# Side-chain changes in a minibinder against a malectin domain-containing protein

The target is a malectin domain-containing protein from the PVC group.

Target sequence: MRSYKIPTGLSAHTQPPGTGIAIISTGAKESSISFARNLVISGTNSEKAIASLPMDNALLKSHFPDHSGFVHVIPLKQGVYDISLVILNDYYVAKNPYPLPIFEIKAGETVYLGEVFLSSGKADSIYEINNQADRDLALVEAANPDLNKSDVTIRVIKP

Starting minibinder: GFEIYRKIRRFTNAKGQVIKVFRSENSDPPRFYVQVYKAGQPATAYSKPNFTVDIDTEDELDAFIEKNQ

In silico complex, binder last:
């Protein structure tokens, strides 16, 4: 089982100009090997993914004791992004909701975007977007002791 | 939420568009979902299609495929 580490040493003031930091978690009721899913972040007008974040990959050691899940810390250029679900099995596709959920990143900002959680079984993907800031930021602070939780903007993605 | 569909067909039409056809796993009768990619666009799992089409019946799907060969 492979470790999935929260990056260390990331802060808004150590990033190139025009960059913010997004904090987002992913999770699922059950993990998967052959039907694993990723959360994909793309610019709203881009055809290409910017980031692909594991949600339920059983080959990764979960950050949580009670479910499959991971906390992500992602430097992003200022702008507007959307999220979508991708299945890591070439024979399937998730039909994402339209319009895709969106979020904004502002330069110099550290923002908590919420938890994207898969609450259904493997054959039917139903997700929630929750505020788990206390839980998730505790893990980020453990990896980044210089981060002040009060400097993090809480702006949970609306589905 | 997200609906999951199984890929049943992929082809490149005369215009160079990649067309992916999917069938629902959990409905009776089955429904269909089509992704259309621009000519020359990478048509990977991580690429956004140019547009998509929801199709309710096999007859409508057959007509769509014939029109878009």
């Amino acid at each position: 089982m492979r470790s999935y580490k929260i990056p260390t040493g990331l802060s808004a003031h150590t990033q190139p100009p025009g960059t913010g930091i997004a904090i987002i978690s992913t999770g699922a009721k059950e993990s998967s090997i052959s039907f694993a899913r990723n959360l994909v972040i793309s610019g709203t007008n881009s055809e290409k993914a910017i980031a692909s974040l594991p949600m339920d990959n059983a080959l990764l050691k979960s950050h949580f004791p009670d479910h499959s899940g991971f906390v992500h810390v992602i430097p992003l250029k200022q702008g507007v992004y959307d999220i979508s679900l991708v299945i890591l099995n070439d024979y399937y596709v998730a039909k994402n909701p339209y319009p895709l959920p969106i979020f904004e990143i502002k330069a110099g900002e550290t923002v908590y975007l919420g938890e994207v959680f898969l609450s259904s079984g493997k054959a039917d993907s139903i997700y929630e977007i929750n505020n788990q800031a206390d839980r998730d930021l505790a893990l980020v602070e453990a990896a980044n002791p210089d981060l002040n939780k009060s400097d993090v903007t809480i702006r949970v993605i609306k589905p | 939420g997200f609906e999951i569909y199984r890929k049943i067909r992929r082809f490149t039409n005369a215009k160079g568009q990649v067309i992916k056809v999917f069938r629902s796993e959990n409905s009776d009768p089955p429904r269909f979902y089509v992704q259309v990619y621009k000519a020359g666009q990478p048509a990977t799992a991580y690429s956004k299609p140019n547009f998509t089409v929801d199709i309710d019946t096999e007859d409508e799907l057959d007509a769509f495929i014939e029109k878009n060969q």

All structures and outcomes here are predicted rather than measured, and real binding may differ.

## I4V, F22Y, Y33Q

What happens when three binder strands change together, through I4V, F22Y and Y33Q?

Result: Predicted affinity falls sharply. In the starting design, Ile4 rests against target Ile87, Tyr92 and Ala123, while Phe22 and Tyr33 cover target Val93. Smaller or more polar side chains may erode this hydrophobic packing, but the variant cannot be placed reliably.

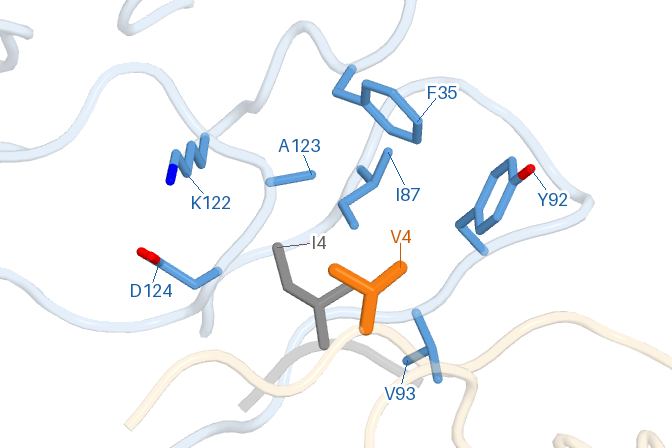
I4V near target Ile87, Tyr92 and Ala123, with the old side chain gray, the new one orange and target residues blue. The close-ups each come from a single predicted structure, whose polar contacts are dashed; the text goes by what most predictions agree on, which may be fewer bonds.

## I4M, Y33R, S47I

How does the binder take I4M and Y33R in its strands, with S47I in a loop?

Result: The variant is far inferior by the score, and its position on the target is uncertain. Arg33 would replace a ring lying against target Lys95 with a positive charge, which may repel that lysine.

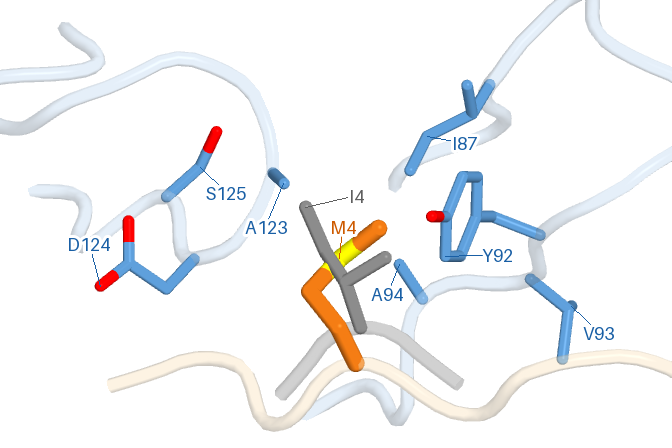
I4M beside target Ile87, Tyr92 and Ala123.

## S47T, K48V

What do two branched loop residues, S47T and K48V, bring?

Result: The predicted effect is negative, and no dependable pose emerges. Binder Lys48 forms a salt bridge with target Asp82 and hydrogen-bonds to the target backbone at Gly43, Thr44 and Ser46. A valine side chain can do neither, a likely cost.

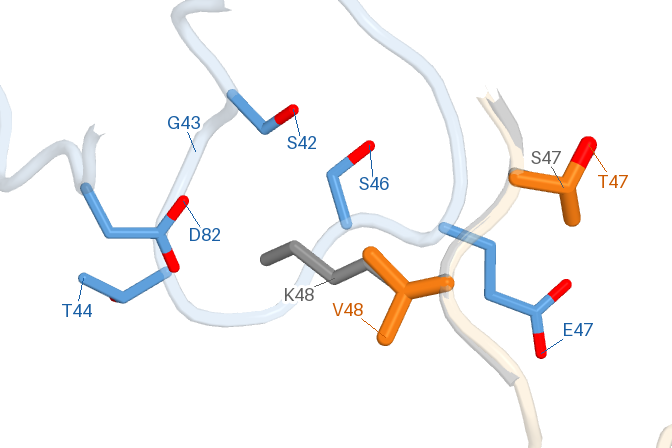
K48V and S47T, laid onto the earlier pose, near target Gly43, Glu47 and Asp82.

## Q35H, Y46E, S47N

Where do Q35H in the third strand and the loop changes Y46E and S47N lead?

Result: The modelled interface improves, and this variant becomes the working design. Binder Tyr46 lies across target Val40, Ser52, Val86 and Leu88; Glu46 keeps the Val40 contact and hydrogen-bonds to Ser52. His35 and Asn47 only graze the target, and Ile4 loses target Ile87. The new bond may outweigh the lost packing, although no change is tested alone.

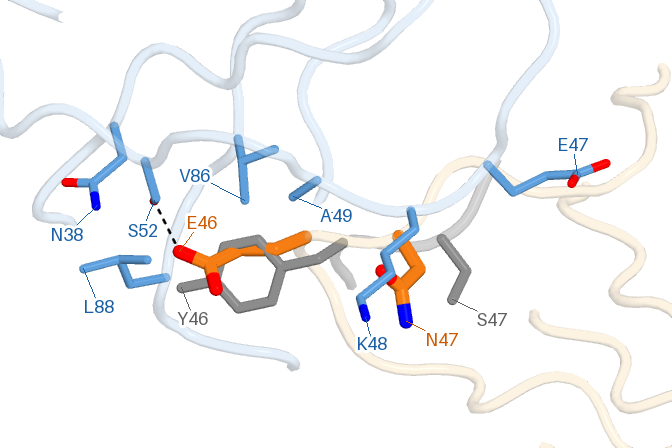
Y46E and S47N near target Ala49, Ser52 and Leu88.

## F2Y, K7P, K48R

What follows from K7P in the first strand, with F2Y and K48R in loops?

Result: These changes are predicted to weaken binding greatly, leaving the pose unresolved. Binder Lys7 pairs with the backbone of target Tyr91 and forms a salt bridge with target Asp90. Proline lacks both the charge and a backbone NH, so it may disrupt this pairing.

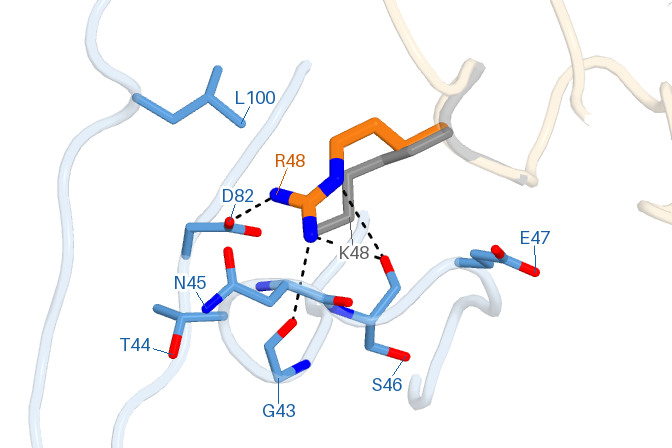
K48R beside target Gly43, Ser46 and Asp82.

## E46T, K48D, D54K

What if the binder's charges are rearranged by E46T, K48D and D54K?

Result: The modelled interface deteriorates badly, and the binder shifts. Its Lys48 and Asp54 salt bridges to target Asp82 and Lys95 vanish, plausibly because each reversal would pair like charges. Thr46 and Asp48 instead hydrogen-bond to target Asn57 and Asn38, respectively, while some packing against target Tyr92 and Val93 is lost.

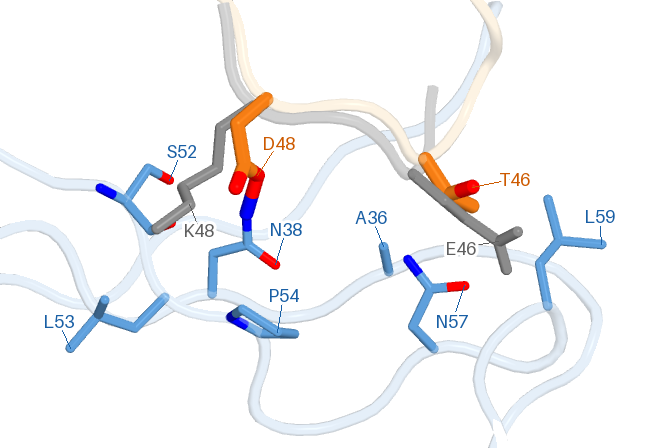
K48D and E46T near target Asn38 and Asn57, with the old binder laid onto the new pose.

## F22I, E46H

How do F22I in the second strand and E46H in the loop fare?

Result: Predicted affinity drops steeply, with no trustworthy placement. Isoleucine may cover target Val93 less well than the ring of binder Phe22, and histidine may not reproduce Glu46's bond to target Ser52.

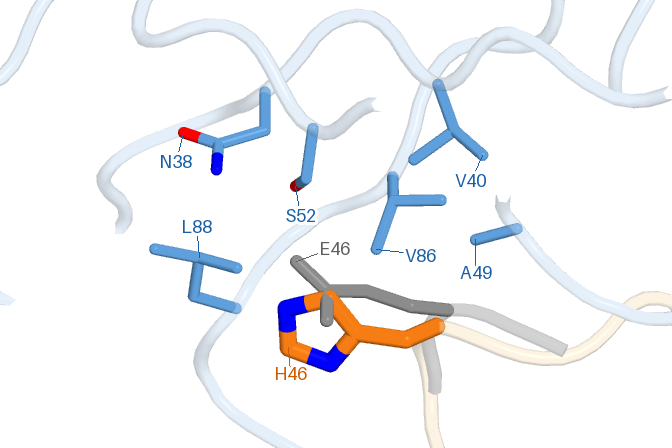
E46H, laid onto the earlier pose, near target Val40 and Ser52.

## E3D, Y5R, R6A

Near the binder's N-terminus, what do E3D, Y5R and R6A do?

Result: The predicted effect is strongly negative, and the new contacts are unclear. Binder Tyr5 and Arg6 lean on target Lys95 and Tyr92, respectively. Arg5 might repel the lysine, while Ala6 offers the ring little surface.

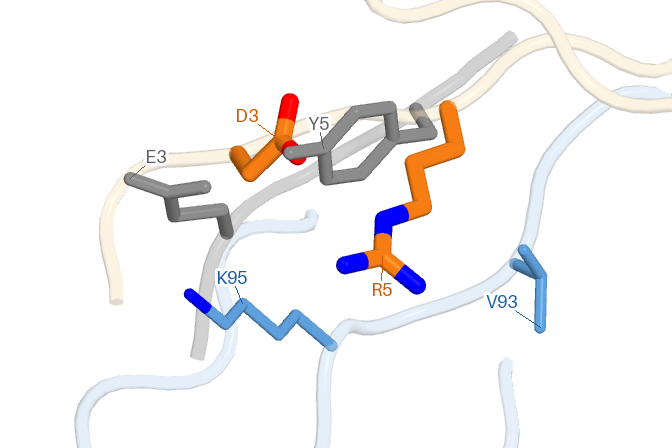
Y5R and E3D beside target Val93 and Lys95.

## R6Q, A45P

What comes of pairing R6Q in the first strand with A45P in the loop?

Result: Predicted affinity rises, and both changes enter the working design. Gln6 retains arginine's packing against target Tyr92 and adds packing and a hydrogen bond with target Tyr91. Pro45 settles against target Asp90, which alanine only brushes, and Glu46 now reaches target Leu88. Proline may steady the loop, but either change could be responsible.

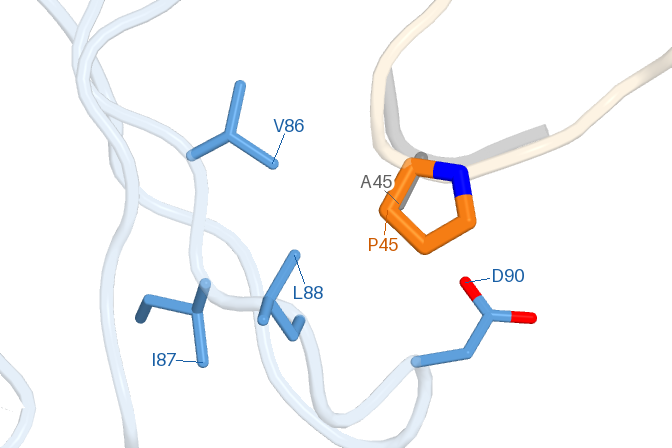
A45P beside target Leu88 and Asp90.

## Q6L, H35Y, K48A

How does the design respond to the more hydrophobic Q6L, H35Y and K48A?

Result: By the score it is markedly inferior, and its pose is doubtful. Leucine cannot supply Gln6's side-chain hydrogen bond to target Tyr91, nor alanine Lys48's salt bridge to target Asp82. Either loss could matter.

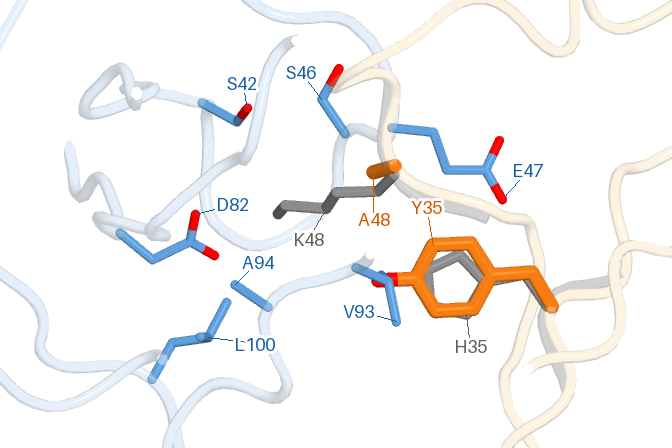
K48A and H35Y, laid onto the earlier pose, with target Asp82 and Val93.

## F22M, Q41Y, E46S

What about F22M in the second strand, alongside the loop changes Q41Y and E46S?

Result: Binding is predicted to weaken substantially, and no clear arrangement appears. Binder Phe22 contacts target Tyr92 and Val93, while Glu46 spans target Val40, Ser52 and Leu88. Flexible methionine and short serine may fill these sites poorly.

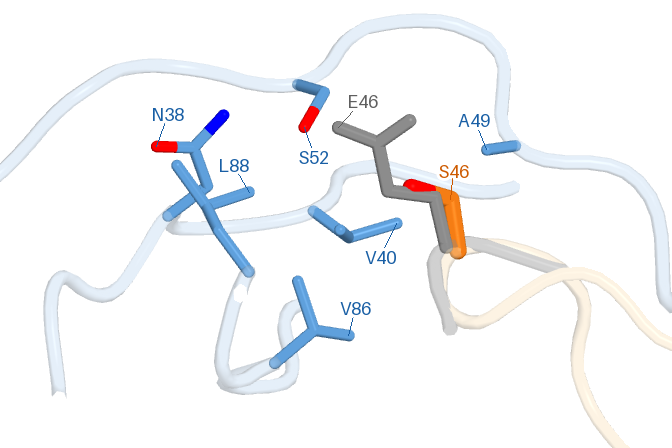
E46S near target Val40, Ser52 and Leu88.

## I4N, Q6A, K48T

Which way do I4N and Q6A in the first strand, plus K48T in the loop, take the design?

Result: The modelled interface deteriorates severely as the binder moves. Asn4 keeps target Tyr92 but loses Ala123, and Ala6 scarcely reaches target Tyr91 and Tyr92. Thr48 meets target Ser52 and Pro54, and the salt bridges from binder Lys48 and Lys38 to target Asp82 and Glu47 are gone.

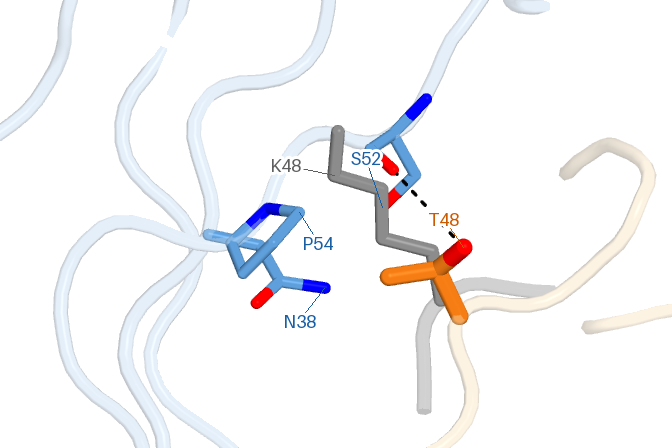
K48T near target Ser52 and Pro54, with the old binder laid onto the new pose.

## I4W, Y5K, Y33W

What do two tryptophans and a lysine, I4W, Y5K and Y33W, do in the strands?

Result: Predicted affinity falls a long way. Trp4 gains target Ile87, Ala94 and Asp124 but gives up Tyr92, as does binder Phe22. Lys5 keeps its backbone bond to target Val93, yet neither it nor Trp33 packs against that residue. New contacts apparently fail to repay such losses.

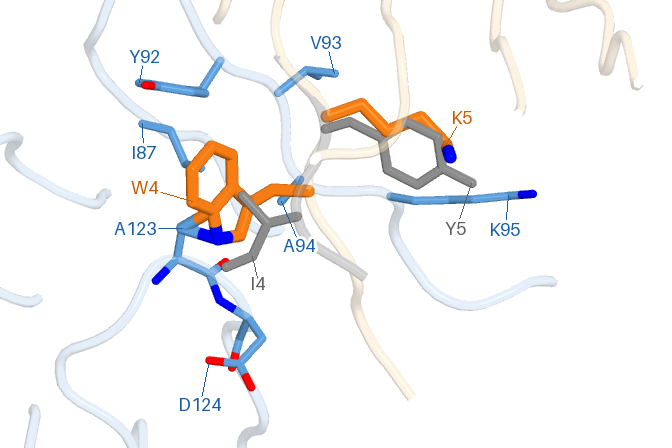
I4W and Y5K with target Tyr92, Val93, Lys95 and Ala123.

## E3Q, D54W

What is the effect of removing two binder acids through E3Q and D54W?

Result: The variant is much inferior by the score and lacks a credible pose. Glu3 hardly meets target Lys95, whereas Asp54, in the fourth strand, forms a salt bridge with it, making D54W the likelier cause.

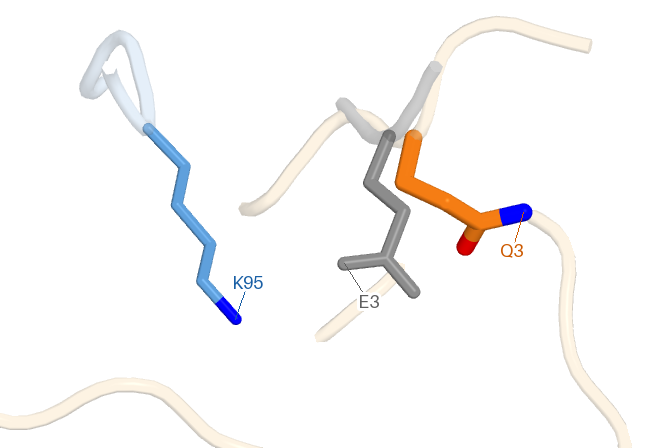
E3Q, laid onto the earlier pose, beside target Lys95.

## F2M, Y5F, K7L

How do F2M in the N-terminal loop and Y5F and K7L in the first strand play out?

Result: Together they are predicted to strengthen binding, and they join the working design. Whereas Phe2 rests on target Ile126, Met2 nestles among target Leu85, Lys95, Asn96, Pro97, Ser125 and Tyr127, pairing backbones with Ser125. Phe5 and Leu7 preserve the backbone bonds to target Val93 and Tyr91, though Leu7 forfeits the salt bridge to target Asp90. Methionine's flexibility may help, but phenylalanine reaches much the same site in the starting design.

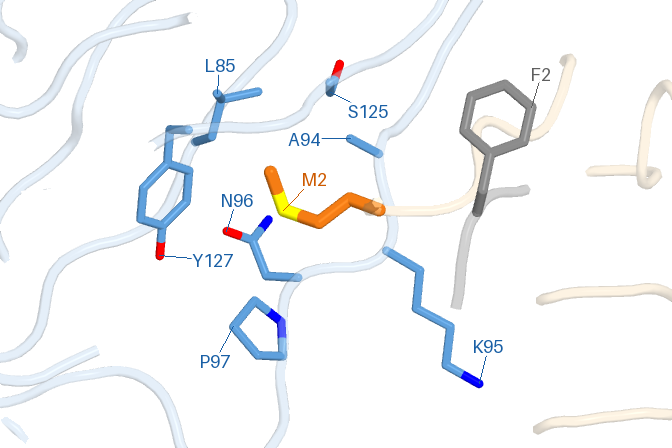
F2M near target Leu85, Pro97 and Tyr127, with the old binder laid onto the new pose.

## F5W, Y33R

What happens with F5W and Y33R in the first and third strands?

Result: The predicted effect is heavily negative, with no settled binding mode. Both original rings lie against target Lys95. Tryptophan may crowd it, and arginine may again repel it.

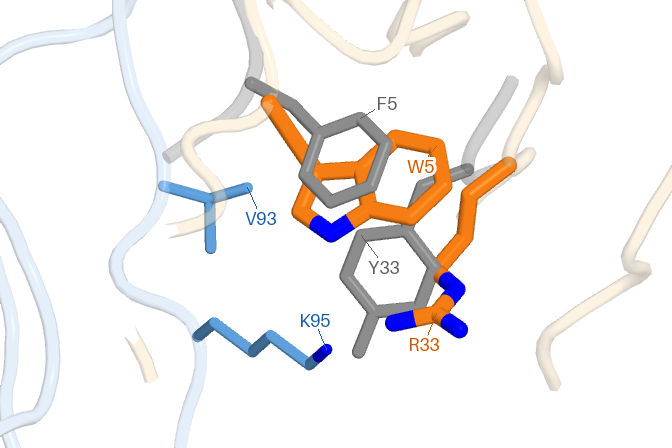
F5W and Y33R beside target Val93 and Lys95.

## P45V, E46W, P49N

How does the binder's loop handle P45V, E46W and P49N?

Result: Predicted affinity falls considerably, although all three new residues pack against the target. Trp46 lacks glutamate's hydrogen bond to target Ser52, and binder Asn47 loses its bond to the backbone of target Ala49. Removing two prolines may also loosen the loop.

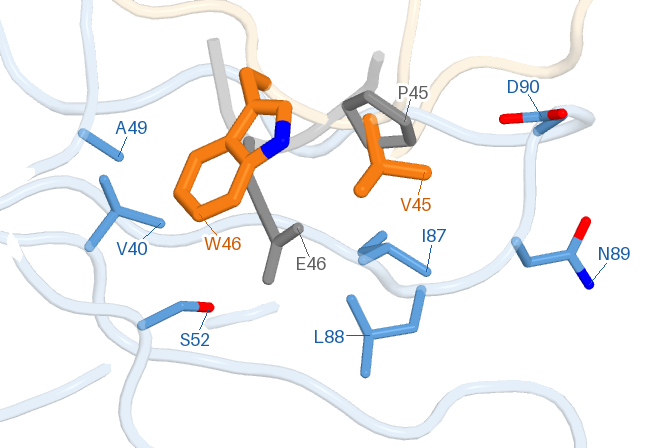
E46W and P45V near target Val40, Ser52, Leu88 and Asp90.

## The final design

The best design carries F2M, Y5F, R6Q, K7L, Q35H, A45P, Y46E and S47N. It is far superior to the start by the score, and its interface is confidently predicted.

Final sequence: GMEIFQLIRRFTNAKGQVIKVFRSENSDPPRFYVHVYKAGQPATPENKPNFTVDIDTEDELDAFIEKNQ

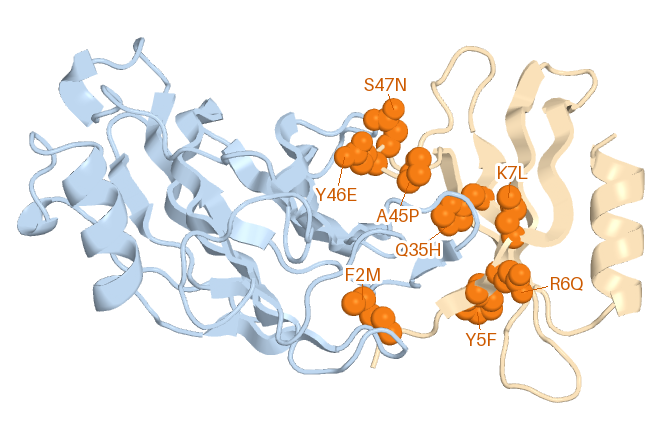
The final complex, with the target pale blue, the binder pale orange and side chains that differ from the start as orange spheres.

## What this target wants

Every variant combines changes, so preferences at single positions are inferences. The predictions favor a binder strand paired with the backbone of target Tyr91, Val93 and Lys95. Hydrophobic Met2, Ile4, Phe5 and Leu7 pack along this region, with Gln6 against target Tyr92. Binder rings at positions 22 and 33 cover target Val93, and an acid at 54 meets target Lys95.

In the binder's loop, the predictions favor Pro45 against target Asp90, and Glu46 and Asn47 hydrogen-bonding to target Ser52 and Ala49. They also favor Lys48 reaching target Asp82; every variant replacing it scores lower, even with arginine.

They disfavor reversed salt bridges, positive charges beside target Lys95, proline in the pairing strand, and added bulk that sacrifices hydrogen bonds or packing against target Tyr92 and Val93.